# An antibody Fv against a Paraburkholderia DUF1488 protein

Target, a DUF1488 domain-containing protein from Paraburkholderia (possibly one domain of it): MLINFPSGPAFWTTNRTIAFAAFVDGVEVICELSLEAIEEHFGASRSRRDSMIAAFDRHRSRIEAVAQRVIPQRLAAGRCPLFSRDFY

Starting Fv: VH: QVHLQQSGAELLRPGTSVKMSCKASGYTFTKYSIGWTKQRPGHGLEWIGDIDTENGKTNYNEKFKGKATLTADKSSSTAYMQFSSLTSEDSAIYYCARSYKKGIFRGLMDYWGQGTSVTVSS VL: DIILTQDELSNPVTSGESVSISCRSSKSLLNSNELNKLNWFLQRPGQSPQLLIYLGLAHFSGVSDRFSGSGSGTDFTLEISRVKAEDVGVYYCQQSLQYPLTFGGGTKLEIK

Predicted starting complex, target first:
Amino acid sequence: MLINFPSGPAFWTTNRTIAFAAFVDGVEVICELSLEAIEEHFGASRSRRDSMIAAFDRHRSRIEAVAQRVIPQRLAAGRCPLFSRDFY
Amino acid sequence: QVHLQQSGAELLRPGTSVKMSCKASGYTFTKYSIGWTKQRPGHGLEWIGDIDTENGKTNYNEKFKGKATLTADKSSSTAYMQFSSLTSEDSAIYYCARSYKKGIFRGLMDYWGQGTSVTVSS
Amino acid sequence: DIILTQDELSNPVTSGESVSISCRSSKSLLNSNELNKLNWFLQRPGQSPQLLIYLGLAHFSGVSDRFSGSGSGTDFTLEISRVKAEDVGVYYCQQSLQYPLTFGGGTKLEIK
């Protein structure tokens, strides 16, 4: 399973997540990081989209490394949710 | 800083051709497509097509197929659009824009050039 | 081709008030990832279009929180709170779900 993360903006969703794209064997999937995870692990200044995206961007490498580990076991219907428990 | 610099205004006669340029800077030219949009006074915005700057693959709005020709030169980071058989209907401002090639962002035009004004006079 | 319809604003807007701009699509703009392929642009007088909102709700870099995108499928709204003089111009919605890419007819915002 070949996983890579393209350049492109992370963005806020209506599911109370920050989403970003990954490619899994050339097929695009959407990873969704819970706002809880961002607040607990990345020092986000809450309640603002800009603050949460900034926190994501500062820690993007670590978030993508976790996503790379989790995708093989959790990917379903082109989506991969990430939770606070994934960052312990 | 991403910047798209377009060529200057053109005054042309019906039946002739025009080729306009869009020079990109501040990013890796071949990582993105260049899209082109027509704006006539009072008619809003109309997408003409785009070109993958790495491999030259084009997508045209059927309305402009045969009318517009899109090309790109990697070595100069410049995209071109040529219009043939000009009529007064081609008088417009033409914009180039950087667009994404693939995925959920495909076709999103994030940074735009300043526009090239084309006037076709009888 | 996907047709996007934008309504005209009835009246010039008073500075400091909020305004809502609508965009209606002839076809659902949800893609296979359940993301809305709907973007919003502002064209200020004498300037080129600038991207404000993409994927129906995401802010492009540097775009003020006063702009808010909402809606899904076929009905979309751009809300502008505390309207300022710099917000004057024409607002376009644009779909990037399928080729050819298409724009709405534009909604002109004027301040009295």

Residues are numbered sequentially along each chain. HC and LC mark the antibody's heavy and light chains, and unprefixed residues belong to the target. All structures were computed, and each statement about binding is a prediction drawn from a modeled interface, not a measurement.

The starting Fv covered a target loop containing G8 and P9, and the strand residues F11, E28, I30 and R79. HC I104 and HC F105 of CDR-H3 met F11, as did LC L35, LC L55 and LC A58. The backbone of HC I104 hydrogen-bonded to E28, and that of LC N33 to R79. Each mutant was built on the best design so far, called the baseline, and compared with it.

## The F11 surface and the S7–P9 loop

The first mutant was HC S33A + LC L35F + LC L57F. HC S33 had no stable target contact, LC L35 lay against F11, and LC L57 grazed W12, T14 and R49. It was expected to be a stronger binder and became the baseline. Both new phenylalanines contacted F11, and LC F35 also reached I30, while HC A33 stayed off the target. The larger rings probably covered this hydrophobic surface better, although no mutation was tested alone.

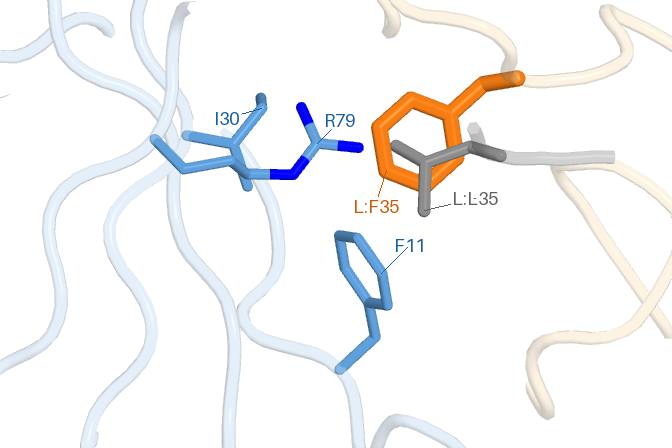
LC L35F beside F11, I30 and R79, with the old side chain in gray, the new one in orange and target residues in blue. Each close-up shows one of several predicted models, with close polar atoms joined by dashes; the text counts only contacts that most of the models share.

HC T53P + HC Y100P replaced a CDR-H2 residue without lasting contacts and a CDR-H3 tyrosine resting on S7, G8 and P9. The mutant was expected to be a much weaker binder and was dropped. It could not be placed reliably on the target. Proline restricts the backbone and lacks an amide hydrogen, so either loop may have been distorted, in addition to losing the tyrosine ring.

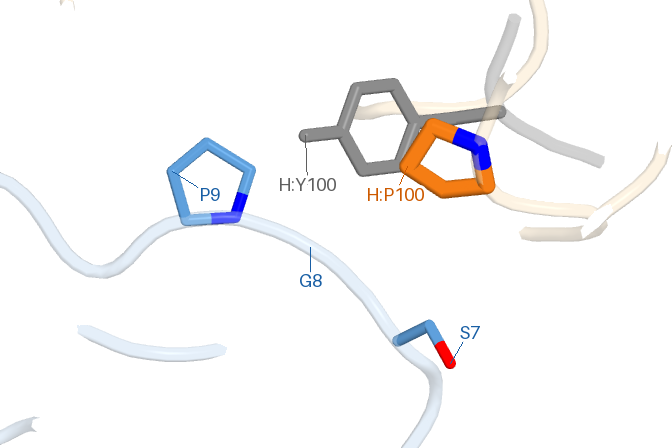
HC Y100P with S7, G8 and P9.

LC L55I + LC F57L + LC H59Y altered CDR-L2, where the first two residues touched F11 and the histidine brushed R49. A much weaker binder was predicted, and the baseline stood. LC I55 kept F11, but the pose shifted: LC L57 moved to T13 and T14, LC Y59 met W12 through T14 and R49, and both formed backbone hydrogen bonds. Meanwhile HC Y32 lost S7, and HC Y100 lost S7 and G8. The new contacts, including further hydrogen bonds to E28 and R49, apparently did not repay these losses.

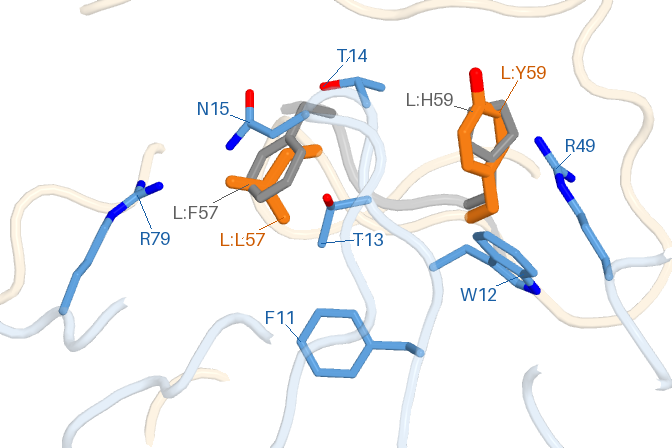
LC F57L + LC H59Y near F11, W12, T13, T14 and R49, with the old binder laid onto the new pose.

In HC Y32I + HC G103A + LC N33Q, the original residues respectively contacted S7, skimmed F23 and E28, and bonded through the backbone to R79. This mutant was expected to bind about as well as the baseline and was not kept. HC A103 settled against F23 and E28, LC Q33 added a hydrogen bond to the E28 backbone, and LC Y54 gained one to the A10 backbone. HC I32 only grazed S7, so gains and losses may have canceled.

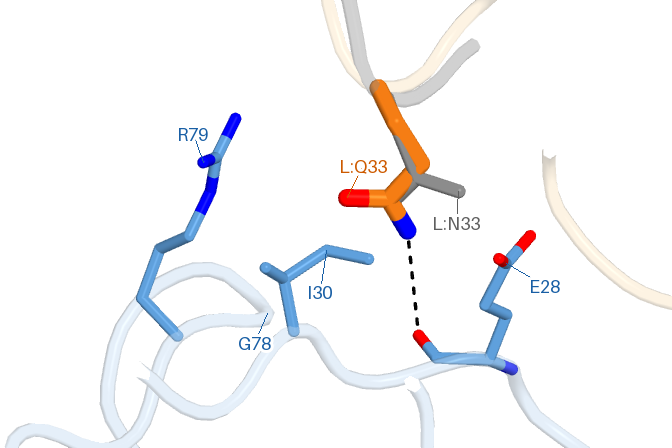
LC N33Q with E28, I30, G78 and R79.

HC Y100R + LC F35W exchanged the rings covering S7 through P9 and F11 with I30. It was expected to be a far weaker binder and was discarded. No dependable pose emerged. Arginine may have been a poor cover for the uncharged loop, or tryptophan too bulky for its site.

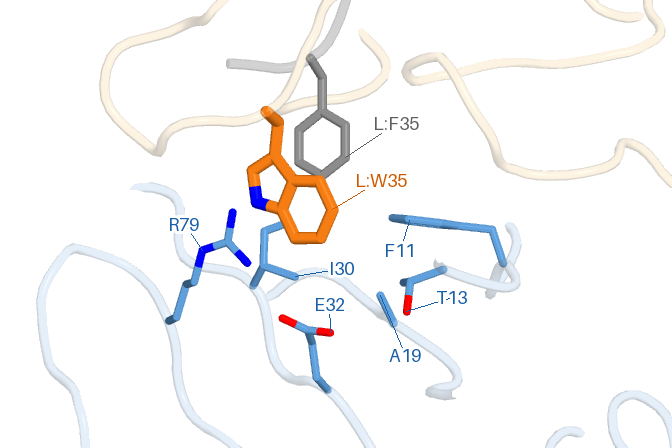
LC F35W with nearby target residues, including F11, I30 and R79.

HC Y100L + HC F105T + LC Y54F changed three aromatics around P9. HC Y100 also touched S7 and G8, HC F105 touched G8 and F11, and the framework residue LC Y54 touched F11. The result was expected to be a weaker binder and was not adopted. HC L100 lost S7 and HC T105 retained only P9, whereas LC F54 kept both partners. Flat rings stack well on glycine and proline, which plausibly explains why the smaller side chains covered less of the loop.

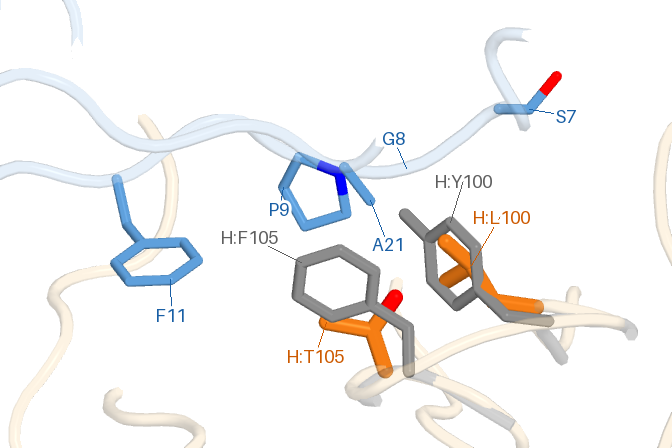
HC Y100L + HC F105T with S7, G8, P9, F11 and A21.

## The edges at F23, E28 and R49

HC G103S + LC H59F replaced residues in only slight contact, the glycine with F23 and E28 and the histidine with R49. A far weaker binder was expected, so neither mutation was retained. The pose was too uncertain for contacts to explain the result. Since alanine had been accommodated at HC 103, any penalty there might reflect serine's hydroxyl rather than a strict need for glycine.

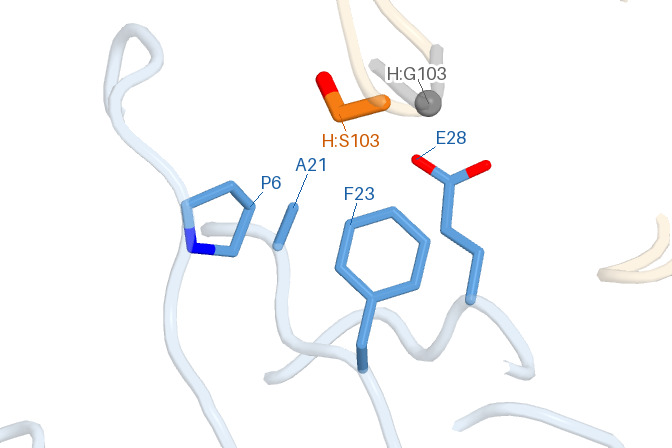
HC G103S with P6, A21, F23 and E28.

LC N33L + LC H59F paired the same histidine mutation, beside R49, with replacement of the asparagine whose backbone bonded to R79. This mutant was expected to be a stronger binder and became the baseline. LC L33 kept that bond and lay against E28 and I30, although HC I104 lost I30. LC F59 rested on R49, and the LC V63 backbone gained a hydrogen bond to that arginine. Nonpolar groups probably suited I30 and the hydrocarbon portions of the charged side chains. The result also pointed to HC G103S as the likelier liability in the preceding mutant.

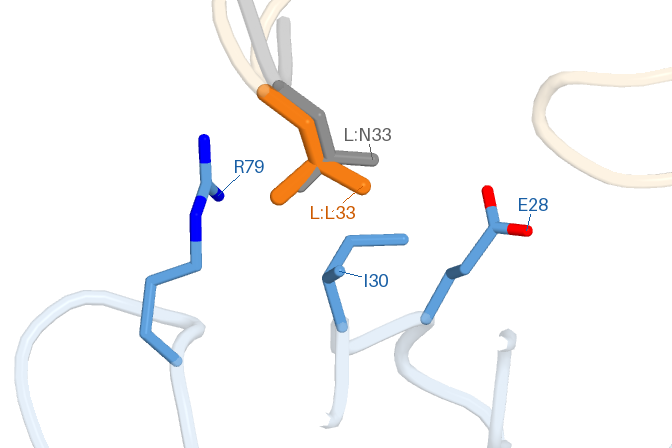
LC N33L with E28, I30 and R79.

HC K102E + LC F60A changed a lysine lying on F23 and a phenylalanine with no persistent target contact. A stronger binder was predicted, and both mutations were carried forward. HC E102 kept F23 and added P6, while LC A60 lightly touched R49. No new salt bridge appeared, and these small contact changes did not clearly explain the gain.

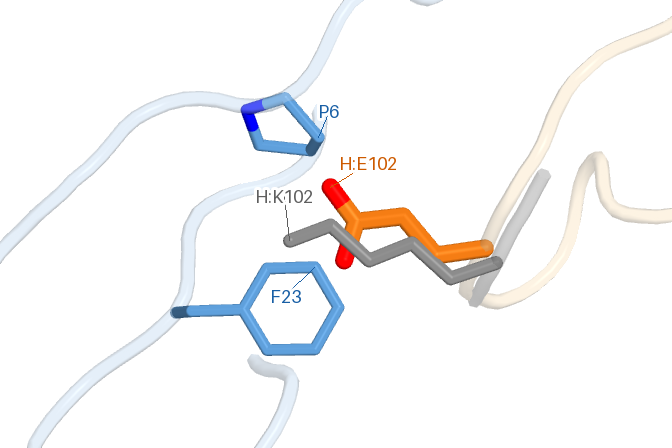
HC K102E with P6 and F23.

## The light-chain loops and the tip of CDR-H3

LC E34D + LC S96A involved CDR-L1 and CDR-L3 residues that made no steady contact with the target. Predicted binding was essentially unchanged, and the baseline remained. Neither replacement reached the target, consistent with conservative changes outside the interface.

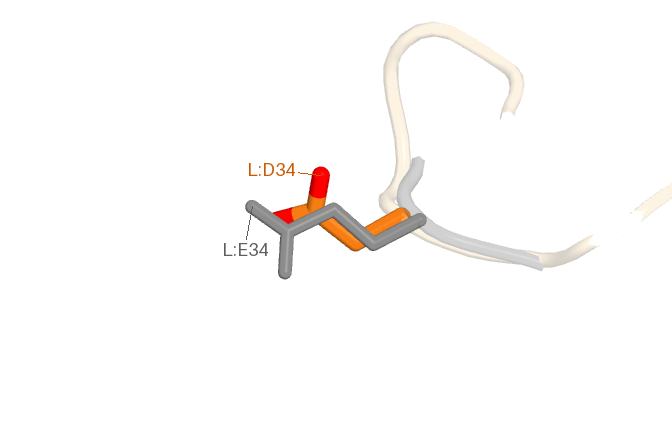
LC E34D, with no target residue close enough to be drawn.

LC L33N + LC F59H restored two starting residues, removing the leucine on E28 and I30 and the phenylalanine on R49. It was expected to be a weaker binder and was set aside. LC N33 hydrogen-bonded to E28, LC H59 still met R49, HC I104 regained I30, and LC D65 formed a salt bridge with R49. Exposed polar bonds compete with water, which may be why they did not make up for the nonpolar pair.

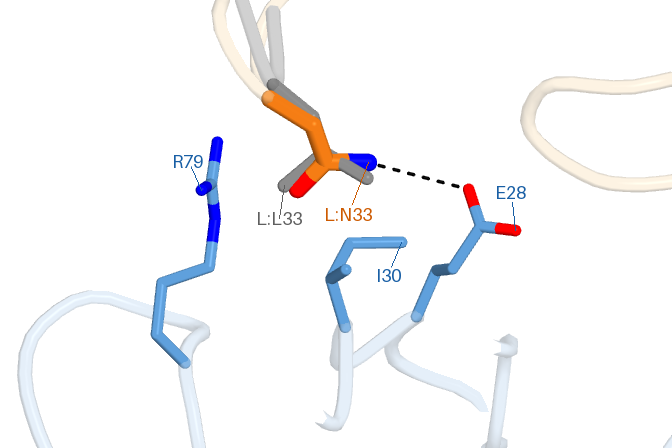
LC L33N with E28, I30 and R79.

HC I104N + LC F35V altered two neighbors of F11. The isoleucine also contacted and backbone-bonded to E28, and the phenylalanine now reached both I30 and R79. The mutant was expected to be a much weaker binder and was rejected. Its placement was unreliable. A polar residue and a smaller one probably left the hydrophobic center poorly covered.

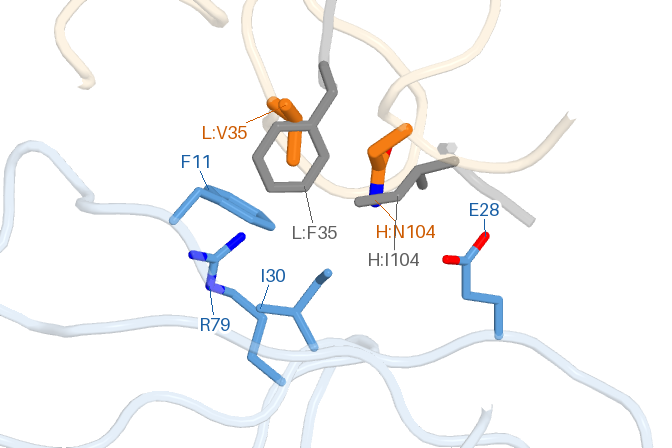
HC I104N + LC F35V with F11, E28, I30 and R79.

HC Y100W + LC L33P + LC F35W replaced the tyrosine on S7 through P9, the leucine on E28 and I30 that bonded to R79, and the phenylalanine on F11, I30 and R79. Here a far weaker binder was expected, and the baseline was kept. The model found no convincing pose. Proline may have bent CDR-L1, and either tryptophan may have crowded the interface.

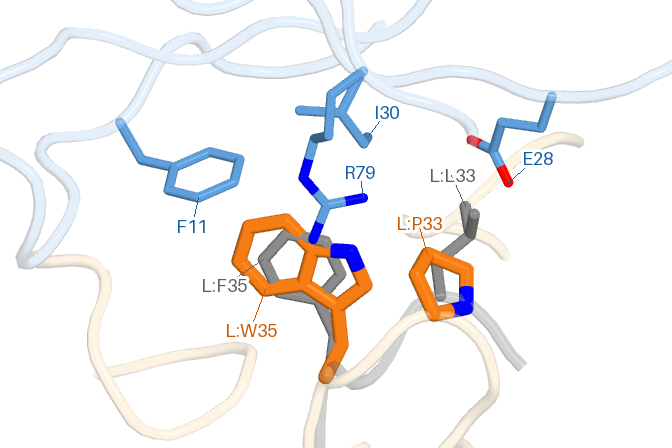
LC L33P + LC F35W with F11, E28, I30 and R79, the variant laid onto the earlier design's pose.

LC Y54F + LC L55V trimmed two residues touching F11, the first of which also met P9. This was expected to be a weaker binder and was not retained. LC F54 kept its contacts, but both LC V55 and HC I104 lost F11. Valine was probably too short, although a cost from the missing tyrosine hydroxyl could not be excluded.

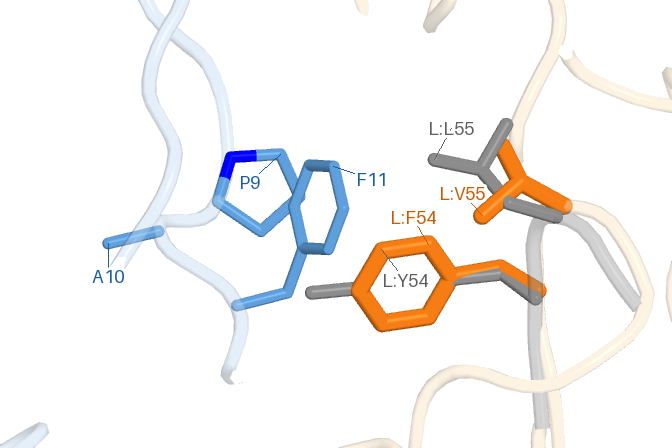
LC Y54F + LC L55V with P9, A10 and F11.

LC L33Y + LC F59Q again changed the leucine on E28 and I30 and the ring on R49. The prediction was a much weaker binder, leaving the baseline in place. LC Y33 kept the leucine's contacts and added a hydrogen bond to the E28 backbone, and HC I104 regained I30. However, LC Q59 scarcely reached R49, and the LC V63 bond to it disappeared. The loosened hold on R49 was the more visible explanation, though the mutations were not separated.

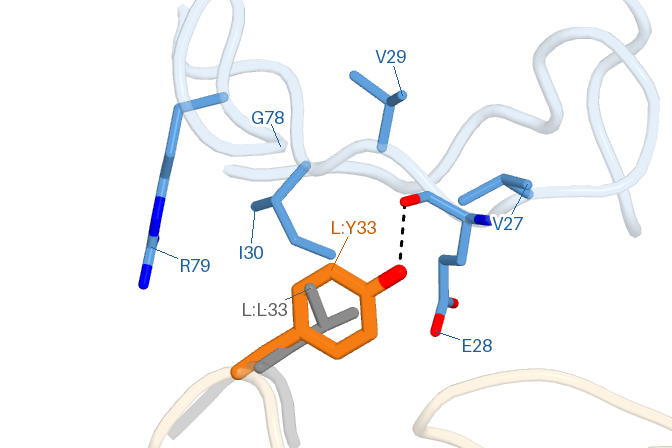
LC L33Y with nearby target residues, including E28, I30 and R79.

## What the target wants from a binder

The best design carried HC S33A + HC K102E and LC N33L + LC L35F + LC L57F + LC H59F + LC F60A. It had a confidently modeled interface and was expected to be a much stronger binder than the starting Fv.

Its sequence: VH: QVHLQQSGAELLRPGTSVKMSCKASGYTFTKYAIGWTKQRPGHGLEWIGDIDTENGKTNYNEKFKGKATLTADKSSSTAYMQFSSLTSEDSAIYYCARSYKEGIFRGLMDYWGQGTSVTVSS VL: DIILTQDELSNPVTSGESVSISCRSSKSLLNSLEFNKLNWFLQRPGQSPQLLIYLGFAFASGVSDRFSGSGSGTDFTLEISRVKAEDVGVYYCQQSLQYPLTFGGGTKLEIK

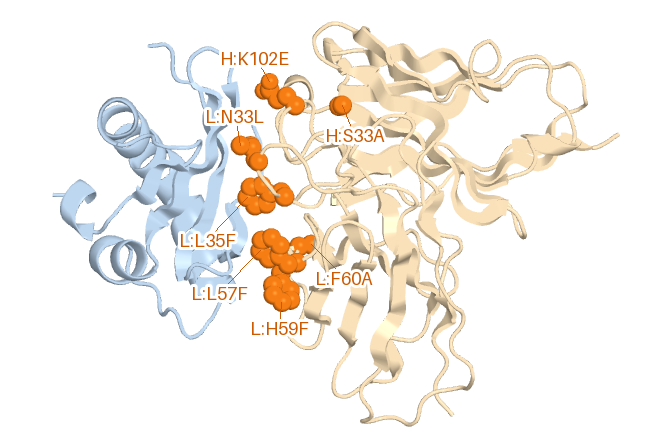
The final complex, with the target in pale blue, the binder in pale orange and side chains that differ from the start as orange spheres.

The predictions favored a hydrophobic enclosure for F11, formed by HC I104, HC F105, LC F35, LC Y54, LC L55, LC F57 and LC A58. They favored aromatic cover for S7 through P9, chiefly from HC Y100 and HC F105, with HC Y32 at the edge. At the margins they preferred leucine at LC 33 against E28 and I30, phenylalanine at LC 59 against R49, and glutamate at HC 102 beside P6 and F23. Backbone hydrogen bonds from HC I104 to E28, LC L33 to R79 and LC V63 to R49 completed the interface.

Because mutations came in groups, these preferences remain inferences. The predictions argued against prolines in the tested loops, tryptophan or valine at LC 35, serine at HC 103, replacing HC Y100, and smaller or polar side chains around F11. Extra hydrogen bonds alone did not signal stronger predicted binding when nonpolar contact was lost.